Engineer: This site on a DUF2175 family protein from Ferroplasma sp. mixes aromatic and aliphatic side chains with charged ones, across strands, loops and helices. How does a nanobody cover the greasy parts while satisfying their polar neighbours?

The target is: MEYGCYVCNKIIKTGEKFTFTKEGPVHMDCFVAAERKKVPEGKAEYLRNLSMILDYELTMLVSLLSLKSEDKETSELIRRRINAIEKQAGETTGLIYNL

The starting nanobody is: QVQLQESGGGLVQPGGSLRLSCAASGDIDSIAAIGWYRQSPGKQRELVATIASWEETNHVYSVKGRFTISRENAKNAWYLQMNSLKPEDTGVYYCHAFIYSKRSSWGQGTQVTVSS

Analyst: All the structures and binding outcomes here are predictions, with no measured affinity behind them. Numbering runs sequentially along each chain, not by an antibody scheme. The binder's CDR1 and CDR2 meet the target around F20 and T21, CDR3 stretches from target Y3 to E86, and the framework touches target M1 and K22.

Engineer: What does S101H do in CDR3?

Analyst: It is predicted to impair binding severely. Serine only grazes target L65, whereas histidine rests against it, but binder Y37 loses target M1. The larger ring may shift the nanobody, though these small changes hardly explain such a drop.

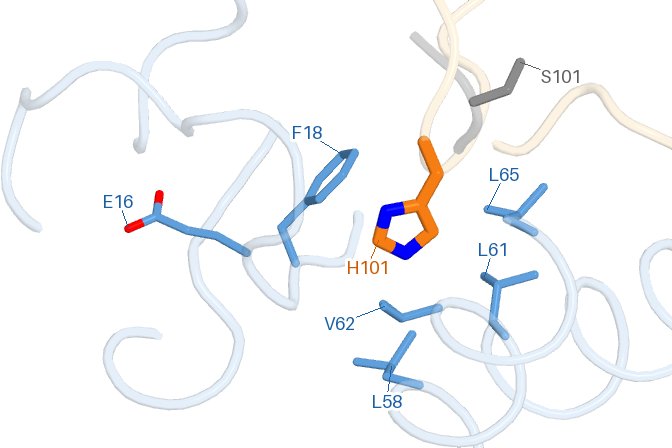
S101H near target L61 and L65, with the old side chain gray, the new one orange and target residues blue. Throughout, dashed lines are the polar contacts of just the one model drawn; some don't hold up in repeat predictions, and the text doesn't count them.

Engineer: And D29A in CDR1 with Y100P in CDR3?

Analyst: Together they greatly impair predicted binding, leaving no reliable pose. D29 is marginal, but Y100 lies against target F18, T19, F20, L61 and E86 and hydrogen-bonds to T19. Proline lacks that reach and constrains the backbone, making it the likelier cause.

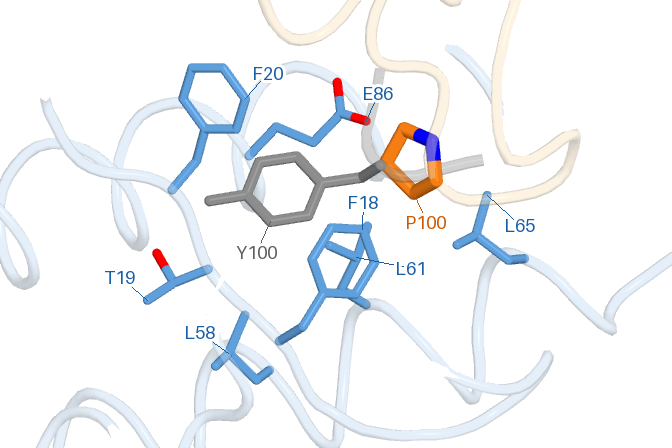
Y100P beside target F18, T19, F20 and L61.

Engineer: How about A52F in CDR2 with Y100R?

Analyst: This variant is also predicted to impair binding heavily, and its placement is uncertain. Phenylalanine may crowd target T21, which A52 touches, while arginine brings charge into the tyrosine's largely nonpolar surroundings. Either could be responsible.

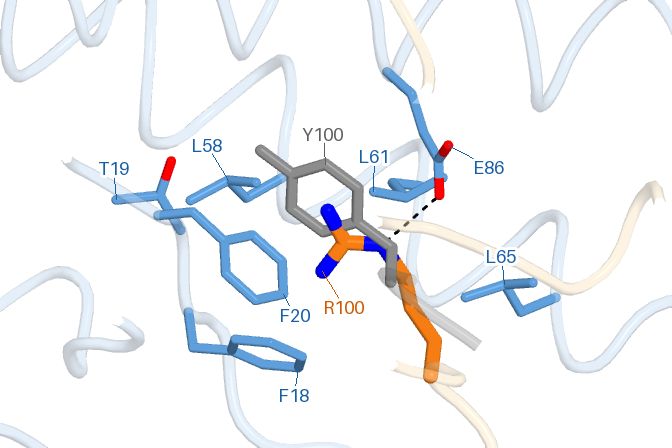
Y100R among target F18, F20, L61 and E86.

Engineer: What about Y100K alone?

Analyst: That is enough to impair predicted binding drastically, with no dependable pose. Lysine could in principle pair with target E86, but a flexible, charged chain probably cannot replace a flat ring against F18, F20 and L61.

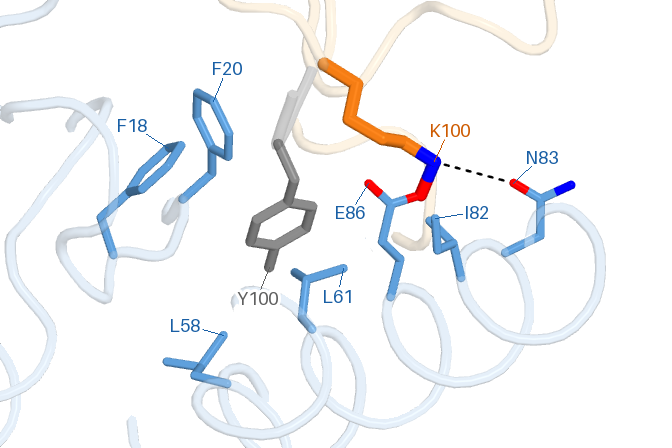
Y100K with target F18, F20, L61 and E86.

Engineer: What happens with W54N in CDR2 and S104M in CDR3?

Analyst: They are predicted to impair binding sharply. W54 hydrogen-bonds to the target's F20 backbone and spans T21 and the helix at G90, T93, G94 and Y97. Asparagine merely brushes target N98, and new contacts with target K22 come alongside losses at F20, T21 and M1. Position 104 skims target M1 either way, so I suspect the missing indole, which suits the flat surface that glycines leave on a helix.

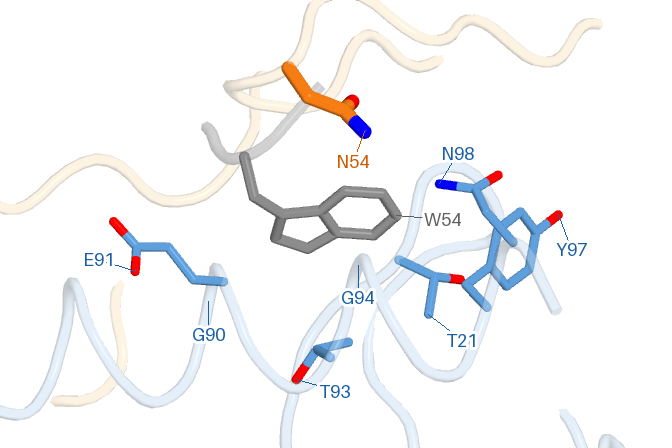
W54N facing target T21, G90, G94 and Y97.

Engineer: And H96W with Y100Q, both in CDR3?

Analyst: The pair is expected to impair binding greatly. Tryptophan keeps target M1 and adds packing and a hydrogen bond at Y3, while binder D27 gains a salt bridge to target R79. Glutamine bonds to the target's F18 backbone but gives up T19 and F20. The gains apparently cannot pay for the lost ring.

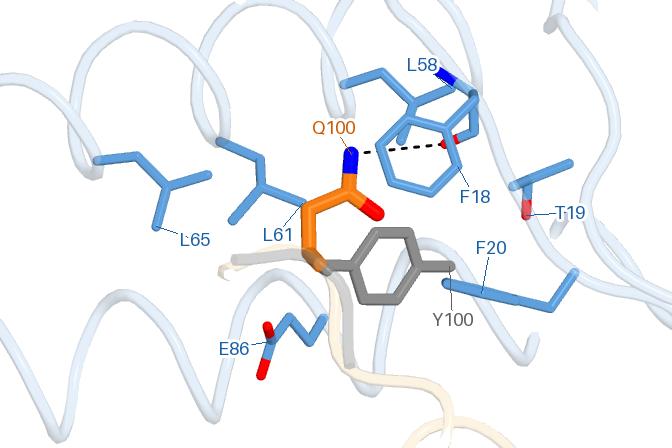
Y100Q next to target F18, T19, F20 and E86.

Engineer: What about A33R in CDR1 and F98T in CDR3?

Analyst: These are predicted to impair binding badly, and no trustworthy pose emerges. Both original residues touch target F20, and F98 also covers Y3 and P25. Arginine may be too large and threonine too small and polar for this patch.

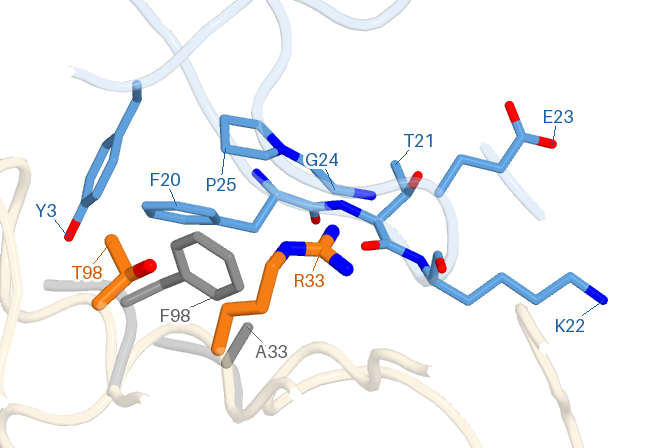
F98T and A33R laid onto the earlier design's pose, near target Y3, F20 and P25.

Engineer: How do S30R in CDR1 and F98M fare?

Analyst: They are predicted to improve binding, and both enter the working design. Serine scarcely reaches target E86, whereas arginine forms a salt bridge with it and a hydrogen bond to N83. Methionine keeps target Y3, F20 and P25, perhaps fitting them more flexibly. Binder H96 also gains a hydrogen bond to target Y3, K102 bonds to the target's K13 backbone, and Y100 reaches target L58. The credit belongs to the pair.

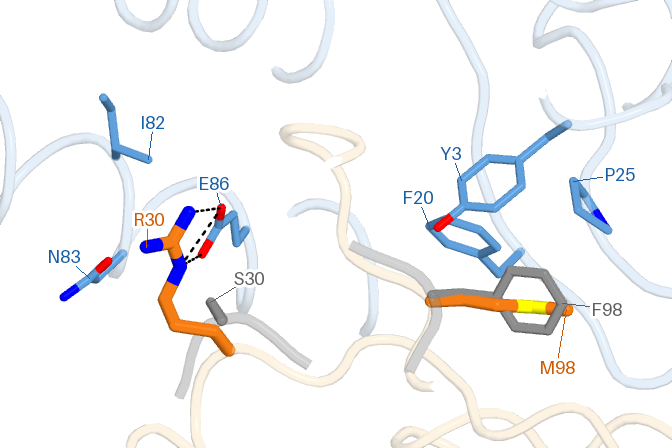
F98M and S30R with target Y3, F20, P25, N83 and E86.

Engineer: What if those positions change again, with R30Q and M98I?

Analyst: That is predicted to impair binding severely, without a credible pose. Neutral glutamine cannot form the salt bridge to target E86, and branched isoleucine may fit poorly among Y3, F20 and P25. Their effects cannot be separated.

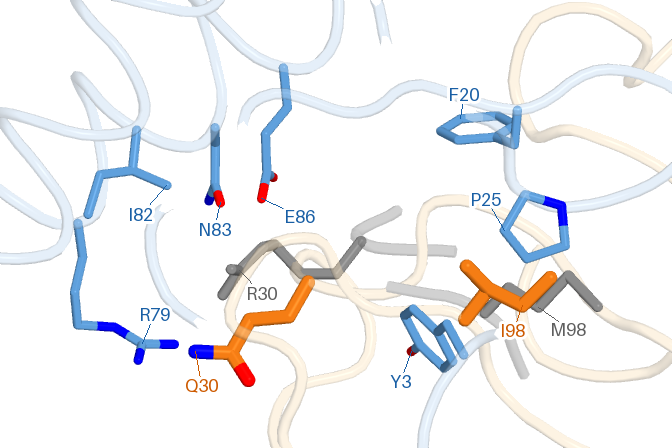
M98I and R30Q with target Y3, F20, N83 and E86.

Engineer: And Y100K on this working design, together with S104N?

Analyst: The mutations greatly impair predicted binding, and the pose is again unresolved. S104 has no stable contact to lose, so the earlier result for Y100K alone points to the missing tyrosine.

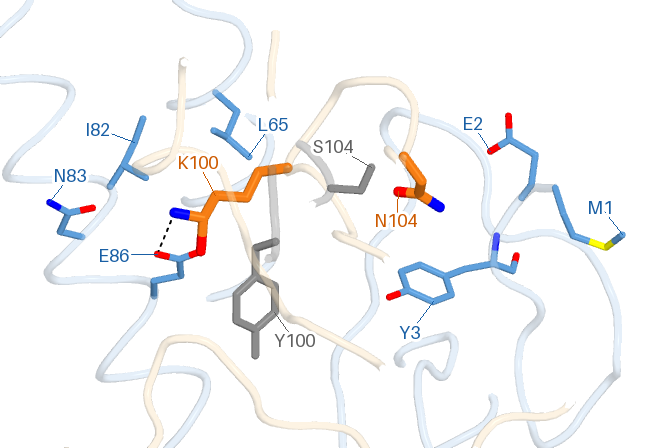
Y100K and S104N with target M1, Y3, L65 and E86.

Engineer: What do E55D in CDR2 and M98A do?

Analyst: They are predicted to impair binding by a wide margin. Aspartate drops a faint contact with target K22. Alanine still touches target Y3 and F20 but misses P25, while binder H96 loses its bond to Y3 and Y100 loses target F18. An underfilled patch at position 98 is a plausible cause.

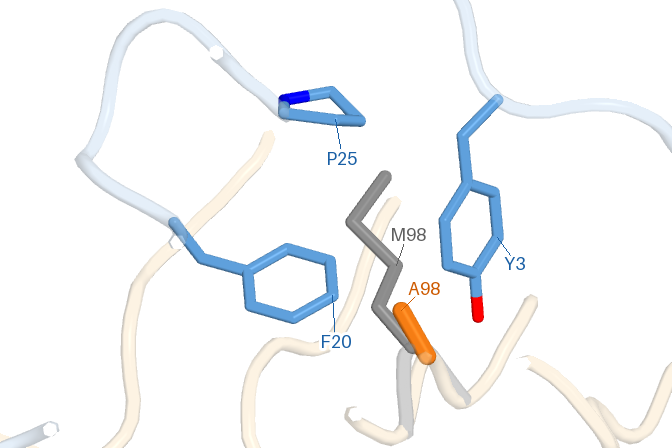
M98A opposite target Y3, F20 and P25.

Engineer: How about A32E in CDR1 with K102I in CDR3?

Analyst: Predicted binding is essentially unchanged, so neither is kept. Glutamate still meets target F20. Isoleucine hardly touches target Y3, surrendering lysine's packing on F18 and its bonds to the I12 and K13 backbone. Binder W54 loses its hydrogen bond too, but Y100 gains contacts with target A89 and G90, which may compensate.

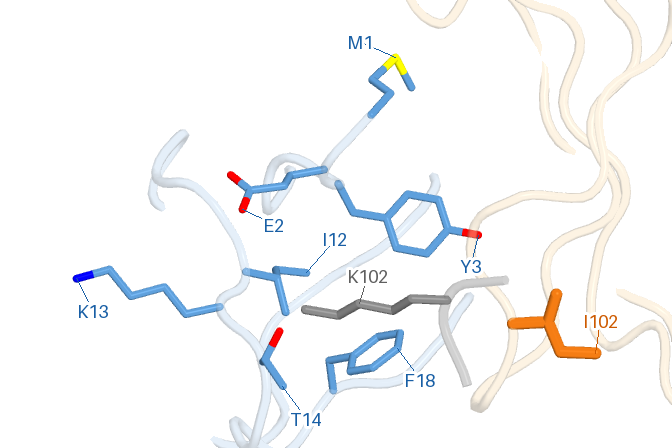
K102I near target Y3, I12, K13 and F18.

Engineer: And D29S with Y100R?

Analyst: The prediction is that they impair binding heavily. S29 only brushes target N83. R100 forms a salt bridge with target E86 but loses T19 and L58, and binder R30 loses its own bridge to E86. The arginines may be competing for the same partner.

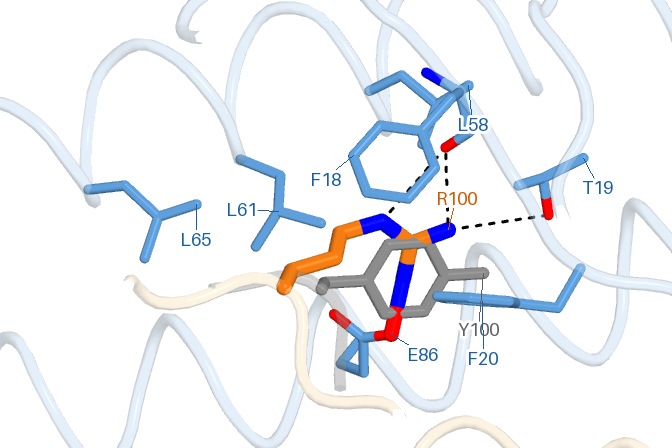
Y100R alongside target F18, T19, L58 and E86.

Engineer: What does A52P do by itself?

Analyst: It is predicted to improve binding and joins the working design. Proline keeps target T21 and adds K22, and binder E55 now forms a salt bridge with K22. The compact ring may hold CDR2 in a shape that suits this target loop.

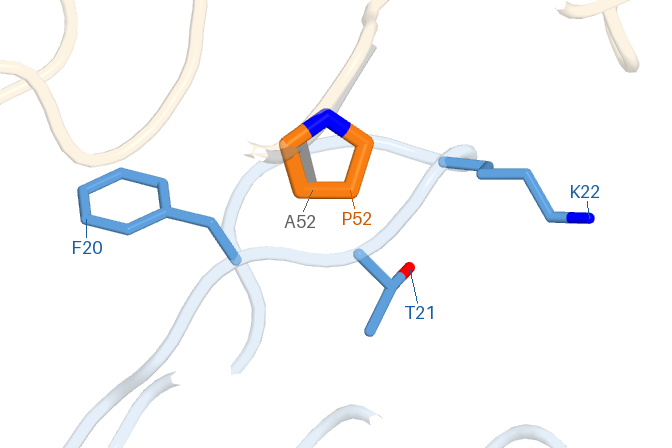
A52P beside target F20, T21 and K22.

Engineer: What about I99Q and K102L in CDR3?

Analyst: Together they improve predicted binding, and both are carried forward. Position 99 bonds to target Y3 through its backbone, so glutamine preserves that link. Leucine trades lysine's hydrogen bonds for packing on target I12 while keeping Y3 and F18, a nonpolar patch it seems to reach better than isoleucine does. Binder R103 adds a backbone bond to target Y3 and P52 reaches target F20, though R30 loses its bond to target N83. Neither mutation is tested alone.

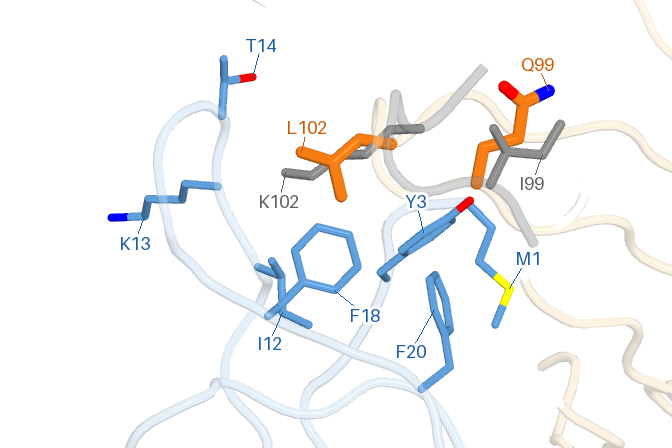
K102L and I99Q with target Y3, I12 and F18.

Engineer: And T50I with P52L in CDR2?

Analyst: They are expected to impair binding sharply. Isoleucine loses target E23 and leucine loses K22. Binder W54 lets go of target T21 and moves its hydrogen bond from the F20 backbone to that of G90, suggesting that the added bulk displaces the loop.

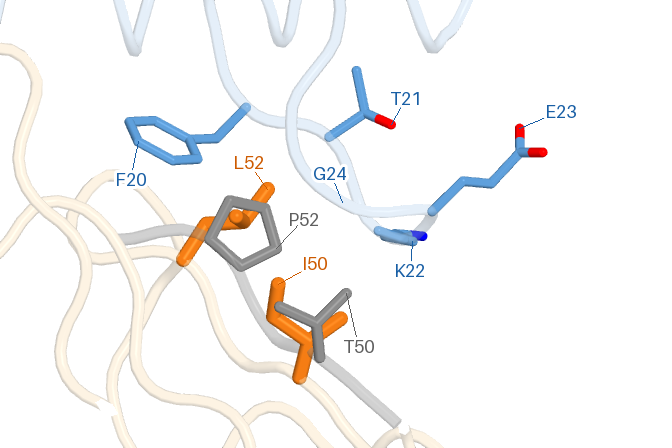
P52L and T50I against target F20, T21, K22 and E23.

Engineer: How does P52L fare with R30Y?

Analyst: This combination is also predicted to impair binding greatly. Tyrosine lies against target E86 and K87 but cannot form a salt bridge. Leucine keeps proline's partners, yet binder Y37 and R45 lose target M1, and T50 loses target E23. Lost charge pairing and a looser CDR2 could both contribute.

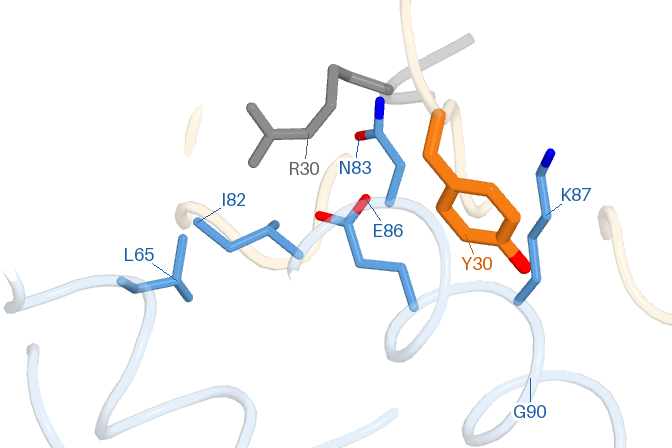
R30Y near target N83, E86 and K87.

Engineer: What about P52R with Y100I?

Analyst: They drastically impair predicted binding, and no convincing pose is found. Arginine puts a long, positive chain near target K22, while isoleucine lacks tyrosine's reach and its hydroxyl. Either could unseat the binder.

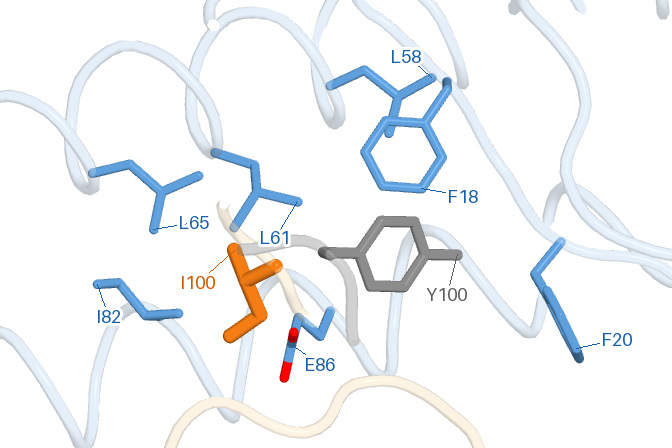
Y100I among target F18, F20, L58 and L61.

Engineer: Which design is best overall?

Analyst: The one carrying S30R, A52P, F98M, I99Q and K102L, which has a confidently modelled interface and is predicted to improve binding greatly over the start.

Its sequence is: QVQLQESGGGLVQPGGSLRLSCAASGDIDRIAAIGWYRQSPGKQRELVATIPSWEETNHVYSVKGRFTISRENAKNAWYLQMNSLKPEDTGVYYCHAMQYSLRSSWGQGTQVTVSS

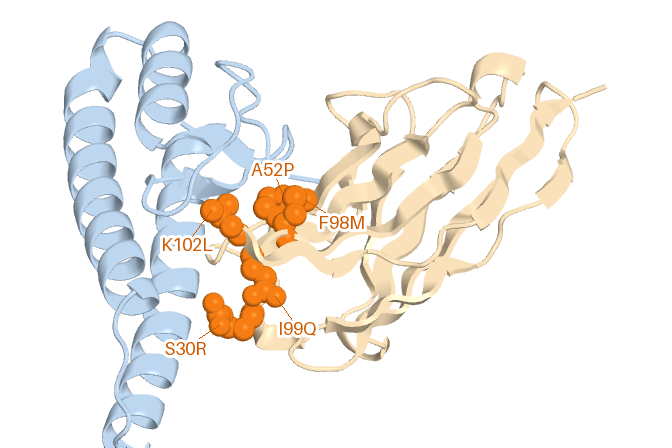
The final complex, with the target pale blue, the binder pale orange and side chains that differ from the start as orange spheres.

Engineer: So what does this target want from a binder?

Analyst: The predictions favor large aromatics at the core: binder Y100 across target F18, T19, F20, L58 and L61, and W54 between target F20 and the helix from G90 to Y97. Around them they favor methionine at 98 over target Y3, F20 and P25, leucine at 102 by target I12, and compact proline at 52. Backbone bonds from binder 99 and 103 hold target Y3. Charges suit the rim, where binder R30, D27 and E55 pair with target E86, R79 and K22, respectively.

They argue against replacing either aromatic, even for a new salt bridge, and against shrinking 98, enlarging 52 beyond proline, removing the charge at 30 or putting histidine at 101. Most of these lessons come from paired mutations, so the firmest are to keep Y100 and S101 and to place proline at 52.